# Substitutions in a minibinder against a Sphingopyxis cupin

The target was a cupin type-2 domain-containing protein from an unclassified Sphingopyxis.

Target sequence: MEKTALTWTDDVSDPLFGIWRFVDPAANVIEIGTGRFAAGQKMPETGNSQHPLREISIILEGEIETKSGGKTERLRAGDIVTIPPHQIQNSRFVADTKLVYIFFGHRRCREDEDS

Starting binder: SLFDLFNFLLNFNFDPYFYYLFGQLEEEFSEYGEEGLDPDDLEEFEEEARRLLEEMDAAYDANDIEAQNRLRKQLRRAFRRFIRKYRERVRRQQ

Backbone model:
């Protein structure tokens, strides 16, 4: 059994801080970490993003407007959101926000992709 | 090339922050293409990124959370320096 406390970035321009990362033999990965954002911040700053891992985010403080999968949600302290692999998303932080994130799924190998 | 850079960052970088940073950049690369791309700047970034990713894999295997985050921060800063140079070159060519 291991215990640690949440640690937060000291620089919102670098808002994510990884805490634990585990990989199993099948190259499945899970990472838990924190995010700290300032009111008015956007992620990404422009356009949209997506990632191959499923995201679960737990909002501890603040408020976020998130657009993903054709839906818009307002997320507040106590909310939990999940974003499936490859789903296009963007977020605007309405208030100073602290969250816990979990990313999990199959670790993408470094195999080259044809152009 | 920009395509090779995108594949490198998307397929080999586990850092979740890069997926958000990449979304921001995709619009710029689509609009300006390779006009801002200097082979020396790209090589400099790729060499530093490769080194940092190797160190990150080692820190990851050792469960060294402090080292992982320090190296992620270094990689993010290296990428931002490259992007700043890219943007400056695009401006000078306009």
């Amino acid at each position: 059994m291991e215990k640690t406390a949440l640690t937060w970035t000291d620089d919102v321009s670098d808002p994510l801080f990884g805490i634990w990362r585990f990989v199993d033999p099948a190259a499945n990965v899970i990472e838990i970490g924190t995010g700290r954002f300032a009111a008015g911040q956007k992620m990404p700053e422009t356009g949209n993003s997506q990632h191959p891992l499923r995201e679960i985010s737990i909002i501890l403080e603040g408020e976020i407007e998130t657009k993903s999968g054709g839906k818009t949600e307002r997320l507040r302290a106590g909310d939990i959101v999940t974003i499936p692999p490859h789903q296009i998303q963007n977020s605007r932080f309405v208030a100073d926000t602290k969250l816990v994130y979990i990313f999990f799924g199959h670790r993408r190998c470094r195999e080259d992709e044809d152009s | 090339s920009l395509f090779d850079l995108f594949n490198f960052l998307l397929n080999f970088n586990f850092d979740p922050y890069f997926y958000y940073l990449f979304g921001q950049l995709e619009e710029e690369f689509s609009e300006y293409g390779e006009e801002g791309l200097d082979p020396d700047d790209l090589e400099e970034f790729e060499e530093e990124a490769r080194r940092l990713l190797e160190e990150m894999d080692a820190a990851y295997d050792a469960n060294d959370i402090e080292a992982q985050n320090r190296l992620r921060k270094q990689l993010r800063r290296a990428f931002r320096r490259f992007i700043r140079k890219y943007r400056e070159r695009v401006r000078r060519q306009q």

All structures and outcomes here came from computation, and none from measured binding.

## 1. F8W

With F8W included, the binder was predicted to outbind the starting design, and it became the current lead. Position 8, in helix 1, had no persistent contact with the target as either phenylalanine or tryptophan, so the contacts did not explain the gain.

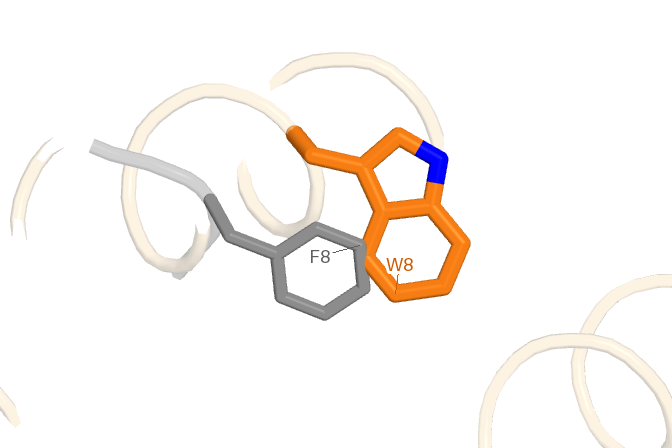
F8W, with the old side chain gray and the new one orange; target residues, blue in these close-ups, are too distant to appear here. Each close-up shows one of several predicted models, with close polar atoms joined by dashes; the text goes by what most predictions agree on, which may be fewer bonds.

## 2. R72H

The R72H variant was predicted to bind about as strongly as the current lead and was not adopted. In helix 4, the binder's R72 formed a salt bridge with target E31 but also sat near the like-charged target R21. Histidine gave up the bridge and rested against R21. Losing an attraction along with a repulsion may have roughly evened out.

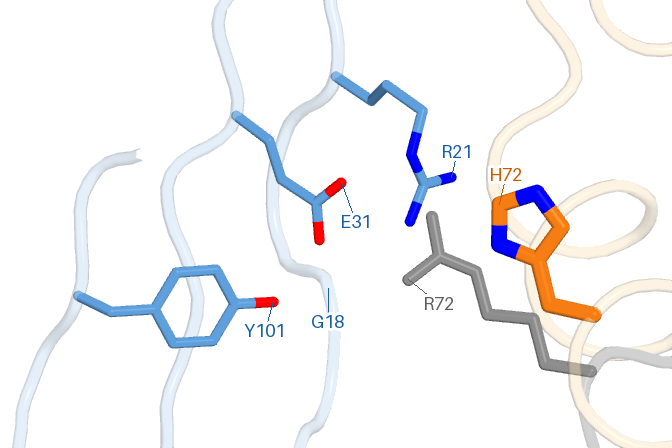
R72H with target G18, R21, E31 and Y101.

## 3. L10K/F14E/R72Y/R77H

Upon L10K/F14E/R72Y/R77H, the modelled complex formed far less readily, and the set was dropped. No reliable binding geometry emerged, so the new contacts were unknown. In the current lead, loop residue F14 lay against target R21 and R107 and R72 paired with target E31, while L10 and R77 made little or no contact. Replacing F14 and R72 together may have been costly, but neither was isolated.

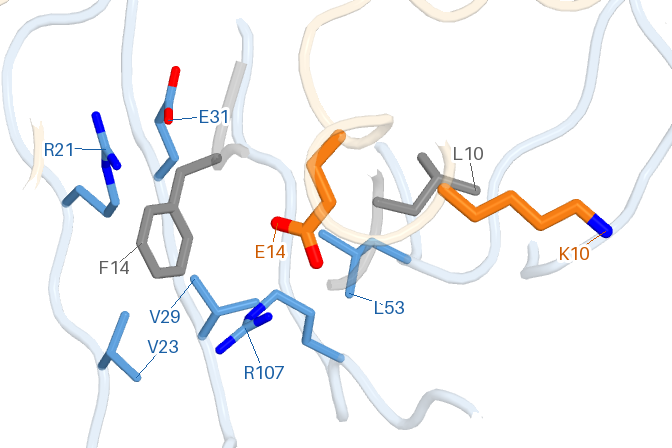
F14E and L10K, with the variant laid onto the earlier design's pose, near target R21, L53 and R107.

## 4. L10Y/N11H/Y19F/R72M

With L10Y/N11H/Y19F/R72M, the binder was expected to fall far short of the current lead, which stayed. In helix 1, Y10 only grazed target P52, and H11 met target C109 in place of N11's backbone hydrogen bond to target R107. F19 in helix 2 kept target P52 but lost H51, and the uncharged M72 had no lasting partner. The binder also shifted on the target, so the damage could not be traced to one substitution.

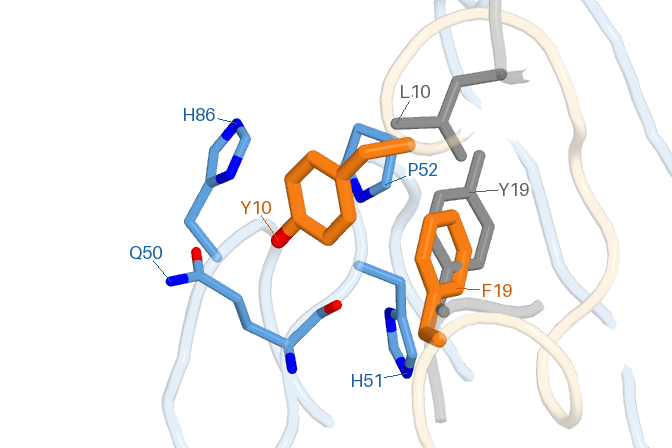
Y19F and L10Y with target Q50, H51, P52 and H86.

## 5. Q24T

Predicted binding was weaker for Q24T than for the current lead, and it was set aside. Q24, in helix 2, lay along target P44 and E45 and hydrogen-bonded to the E45 backbone. The shorter threonine bonded to the target's T46 backbone instead and lost that packing. Farther away, the salt bridge from binder R80 to target D14 disappeared. In this background, threonine seemed to cover the target loop less well.

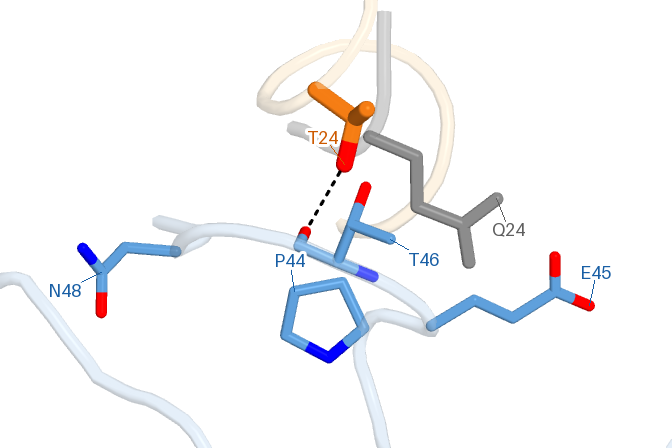
Q24T with target P44, E45, T46 and N48.

## 6. Y60D/N69L/R72H

Upon Y60D/N69L/R72H, complex formation was predicted to be much poorer, and the current lead stood. The variant could not be placed on the target with confidence. Previously, Y60 in helix 3 had touched target R21, while N69 in helix 4 lay against target F17 and G18 and hydrogen-bonded to the G18 backbone. A leucine side chain cannot make that bond, which made N69L a suspect, although R72H also removed the partner of target E31.

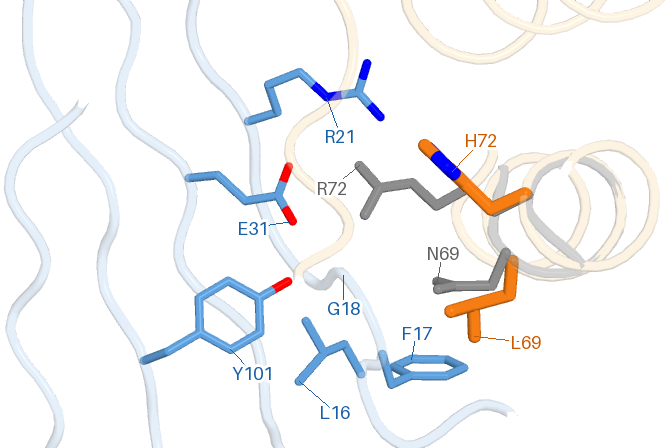
N69L and R72H, with the variant laid onto the earlier design's pose, near target F17, G18, R21 and E31.

## 7. D4P/L5F/Y60D

Carrying D4P/L5F/Y60D, the binder was predicted to outbind the current lead and replaced it. Positions 4 and 5 in helix 1 stayed clear of the target. Where Y60 had simply leaned on target R21, D60 formed salt bridges with R21 and R107 and touched target V23. Binder F12 also gained target R107, and binder N13 gained a backbone hydrogen bond to R21.

A carboxylate suits a patch of arginines, making Y60D the likeliest contributor, though it was never tested alone. Its presence here also suggested that it had not, by itself, sunk design 6.

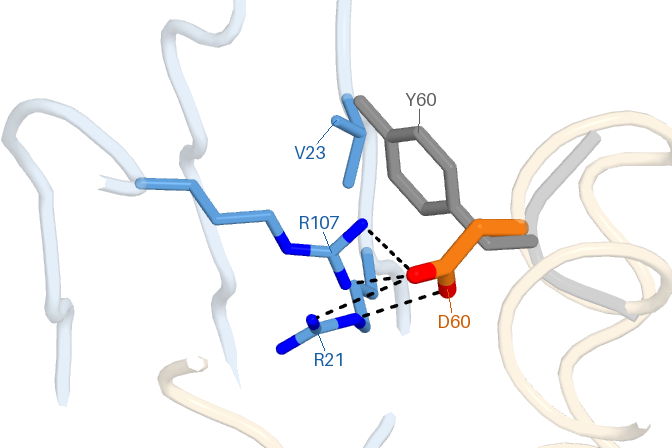
Y60D, with the old binder laid onto the new pose, beside target R21, V23 and R107.

## 8. F12V

The F12V variant was computed to bind far less strongly than the current lead and was discarded. F12, in helix 1, lay against target R107 and R110, whereas valine only brushed R107. An aromatic ring offers a broad face to both the aliphatic stem and the charged tip of arginine, and the small, branched valine probably could not span that surface. As a lone substitution, this was direct evidence that position 12 mattered.

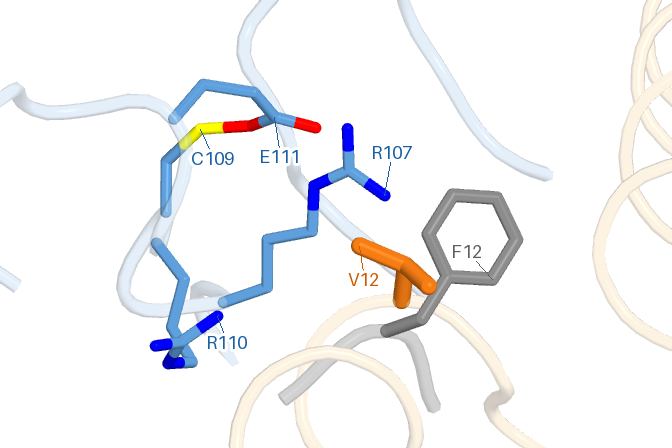
F12V with target R107, C109, R110 and E111.

## 9. N11D/N13V/F14Q

Upon N11D/N13V/F14Q, the complex was predicted to form less readily, so none was kept. D11 lost the faint contacts N11 had with target R107, R108 and C109. In the binder's loop, V13 retained the backbone hydrogen bond to target R21 but left target L53. Q14 did more than F14 had, reaching L53 and R107 and making a backbone hydrogen bond to R21. However, binder F12 lost R107 and binder D60 lost its packing against R21, which may have outweighed those gains.

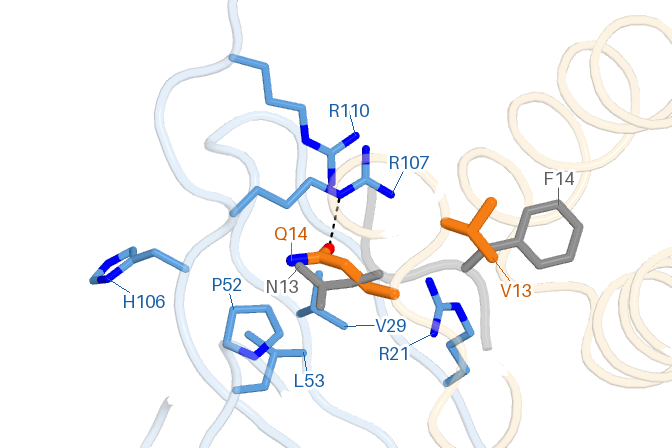
N13V and F14Q with target R21, V29, L53 and R107.

## 10. F12Q/Y17F/R80I

With F12Q/Y17F/R80I, the binder was expected to underperform the current lead, which remained in place. Q12 only skimmed target R21, R107 and R108, consistent with a need for the ring. F17 in helix 2 preserved Y17's contacts with target P15, L16 and M43. In helix 4, I80 lost R80's salt bridge to target D14 and its hydrogen bond to the target's S13 backbone. Positions 12 and 80 therefore looked the likelier causes.

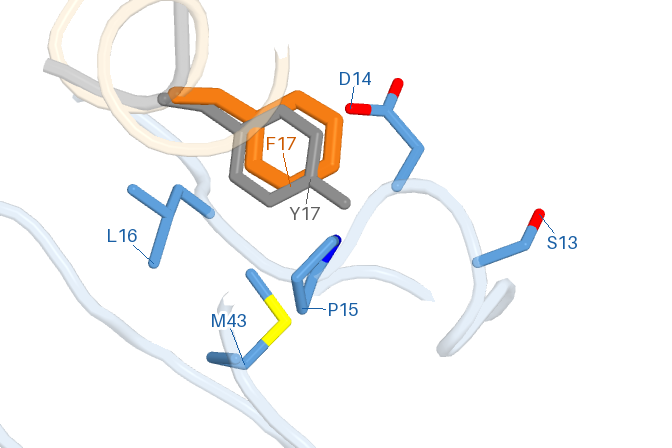
Y17F with target S13, D14, P15, L16 and M43.

## 11. Y20F

Predicted binding for Y20F was about level with the current lead, and tyrosine was retained. Both rings, in helix 2, lay against target M43, P44 and S49, and phenylalanine also touched target H51 and Q89. The ring apparently did most of the work here, with the hydroxyl dispensable in this background.

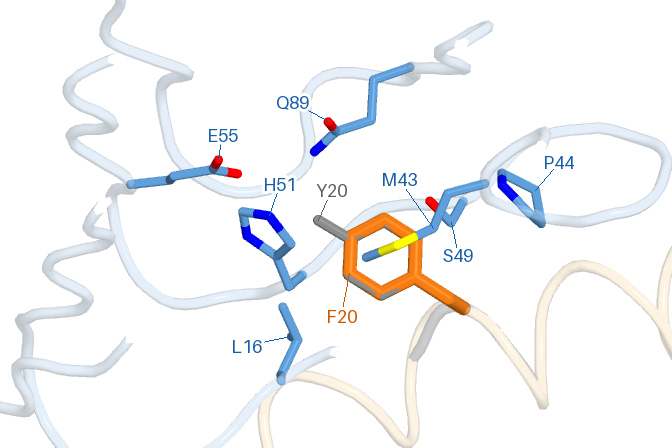
Y20F with target M43, P44, S49, H51 and Q89.

## 12. N13D/F14L/N63Q/I65V

Upon N13D/F14L/N63Q/I65V, the modelled complex formed less readily, and the set was not carried forward. D13 added a salt bridge to target R21, L14 made no lasting contact, and loop residue Q63 touched target F22 as N63 had. In helix 4, the smaller V65 only just reached target G18, I19 and W20, where isoleucine had sat snugly. Binder D60 also lost its bridge to target R107. The new charge pair seemed insufficient to offset these losses.

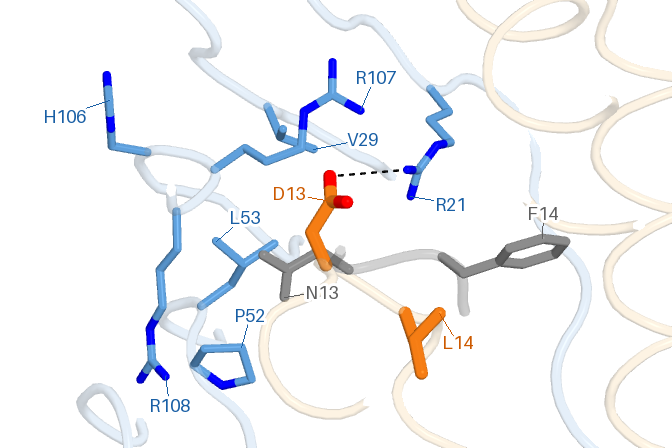
N13D and F14L with target R21, V29, L53 and R107.

## 13. F12R/N13E/K73E

With F12R/N13E/K73E, the binder was predicted to trail the current lead and was passed over. R12 put a positive charge beside target R107, where the ring had been. E13 kept the backbone hydrogen bond to target R21 and added contacts with target P52 and R107. In helix 4, E73 lost K73's salt bridge to target D14, and elsewhere binder D57 lost its bridge to R107. Mismatched charges at 12 and 73 were a plausible explanation.

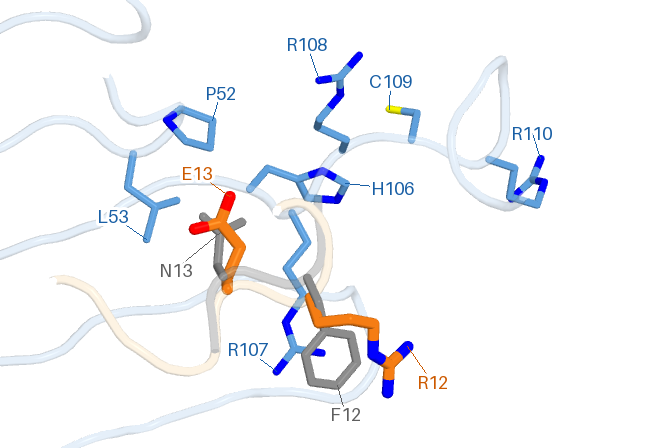
N13E and F12R with target P52, L53, R107, R108 and R110.

## 14. F14Q/Q24T/E27S/L37V

The F14Q/Q24T/E27S/L37V variant was predicted to bind more strongly than the current lead and took its place. Q14 hydrogen-bonded to target R21 and R107, whereas F14 had only grazed R21. In helix 2, T24 held the hydrogen bond to the target's E45 backbone, and S27 traded E27's contact with target G47 for a hydrogen bond to target T46. Loop position 37 stayed out of the interface. Binder W8 now reached target R110 and binder Y20 bonded to target H51, although binder N13 let go of R21.

Q24T had been unfavorable alone, and F14Q had been part of a set with weaker predicted binding, so context evidently mattered. The short T24 and S27 may have fitted the target loop better as a pair, but no variant isolated this.

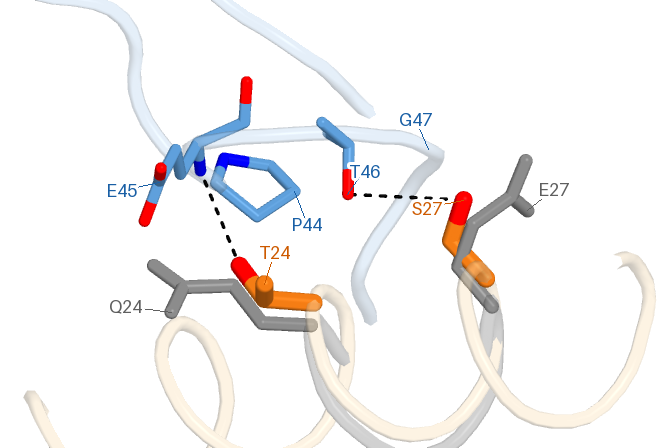
Q24T and E27S with target P44, E45, T46 and G47.

## 15. P16T/L53Y/K73N

Upon P16T/L53Y/K73N, the complex was predicted to form far less readily, and the current lead was kept. P16, in helix 2, sat against the target's aromatic Y101 and F103, a good match for proline's nonpolar ring. T16 kept F103 but exchanged Y101 for target H51. Binder positions 53 (helix 3) and 73 remained marginal, near target R110 and D14 respectively. Binder W8, F12 and Q14 also lost contacts with target arginines. P16T was the most plausible cause, though not a proven one.

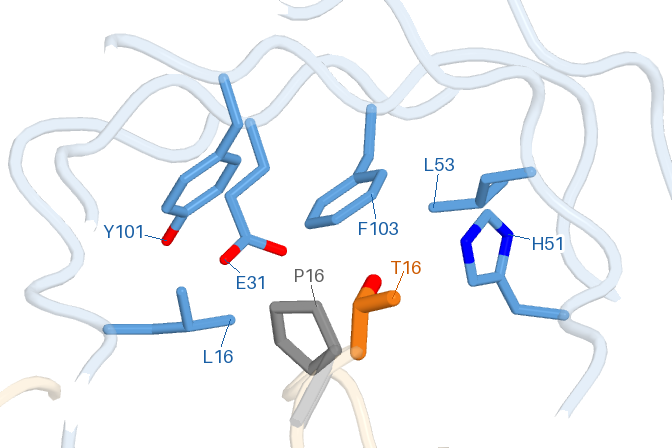
P16T with target H51, Y101 and F103.

## 16. R72H

With R72H, the binder was expected to underperform the current lead, so arginine stayed. H72 made only glancing contact with target E31, losing the salt bridge without gaining the target R21 contact seen in design 2, where the substitution had been neutral. Binder D60 now paired with R21, so perhaps there was less repulsion left for histidine to relieve.

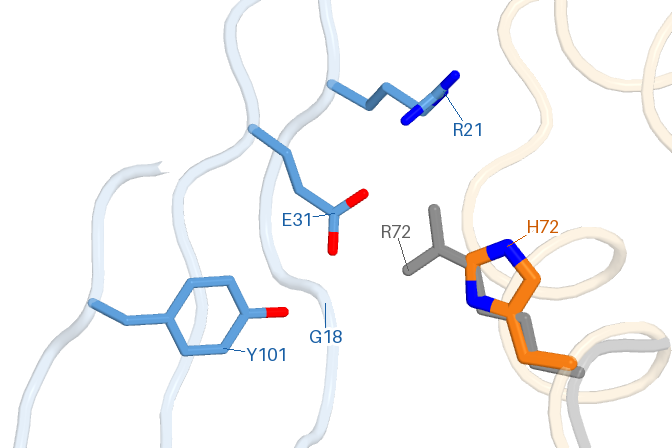
R72H with target G18, R21, E31 and Y101.

## The best design overall

Design 14 was the best, carrying D4P/L5F/F8W/F14Q/Q24T/E27S/L37V/Y60D. Its interface was modelled with confidence, and its predicted binding was far better than the starting binder's.

Final sequence: SLFPFFNWLLNFNQDPYFYYLFGTLESEFSEYGEEGVDPDDLEEFEEEARRLLEEMDAADDANDIEAQNRLRKQLRRAFRRFIRKYRERVRRQQ

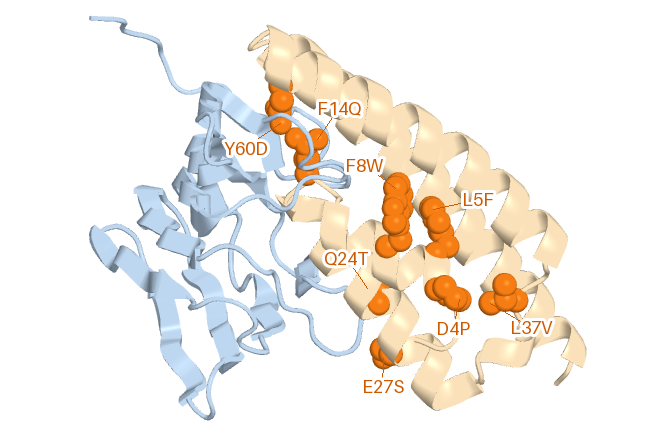
The whole final complex, with the target pale blue, the binder pale orange and side chains that differ from the start as orange spheres.

## What the predictions favor against this target

At the target's arginine-rich patch (R21, R107, R108 and R110), the predictions favored an aromatic ring at binder position 12, acidic residues at 57 and 60, and, in the final context, glutamine at 14. The evidence was firmest for F12. Tryptophan at 8 also helped, for unclear reasons.

Along helix 2, they favored proline at 16 against target Y101 and F103, and aromatic rings at 17, 19 and 20 against the surface around target L16, M43 and H51. Small hydroxyl side chains at 24 and 27 suited target E45 and T46 when introduced together.

On helix 4, the favored designs kept I65 against target G18 and I19, N69 bonded to the target's G18 backbone, R72 paired with target E31, and R76 and R80 paired with target D14.

The predictions argued against a small residue at 12, threonine at 24 on its own, and histidine at 72 in the final background. More tentatively, since these changes came in groups, they argued against replacing P16 or N69, shrinking I65, and placing a positive charge beside target R107 or a negative one beside target D14.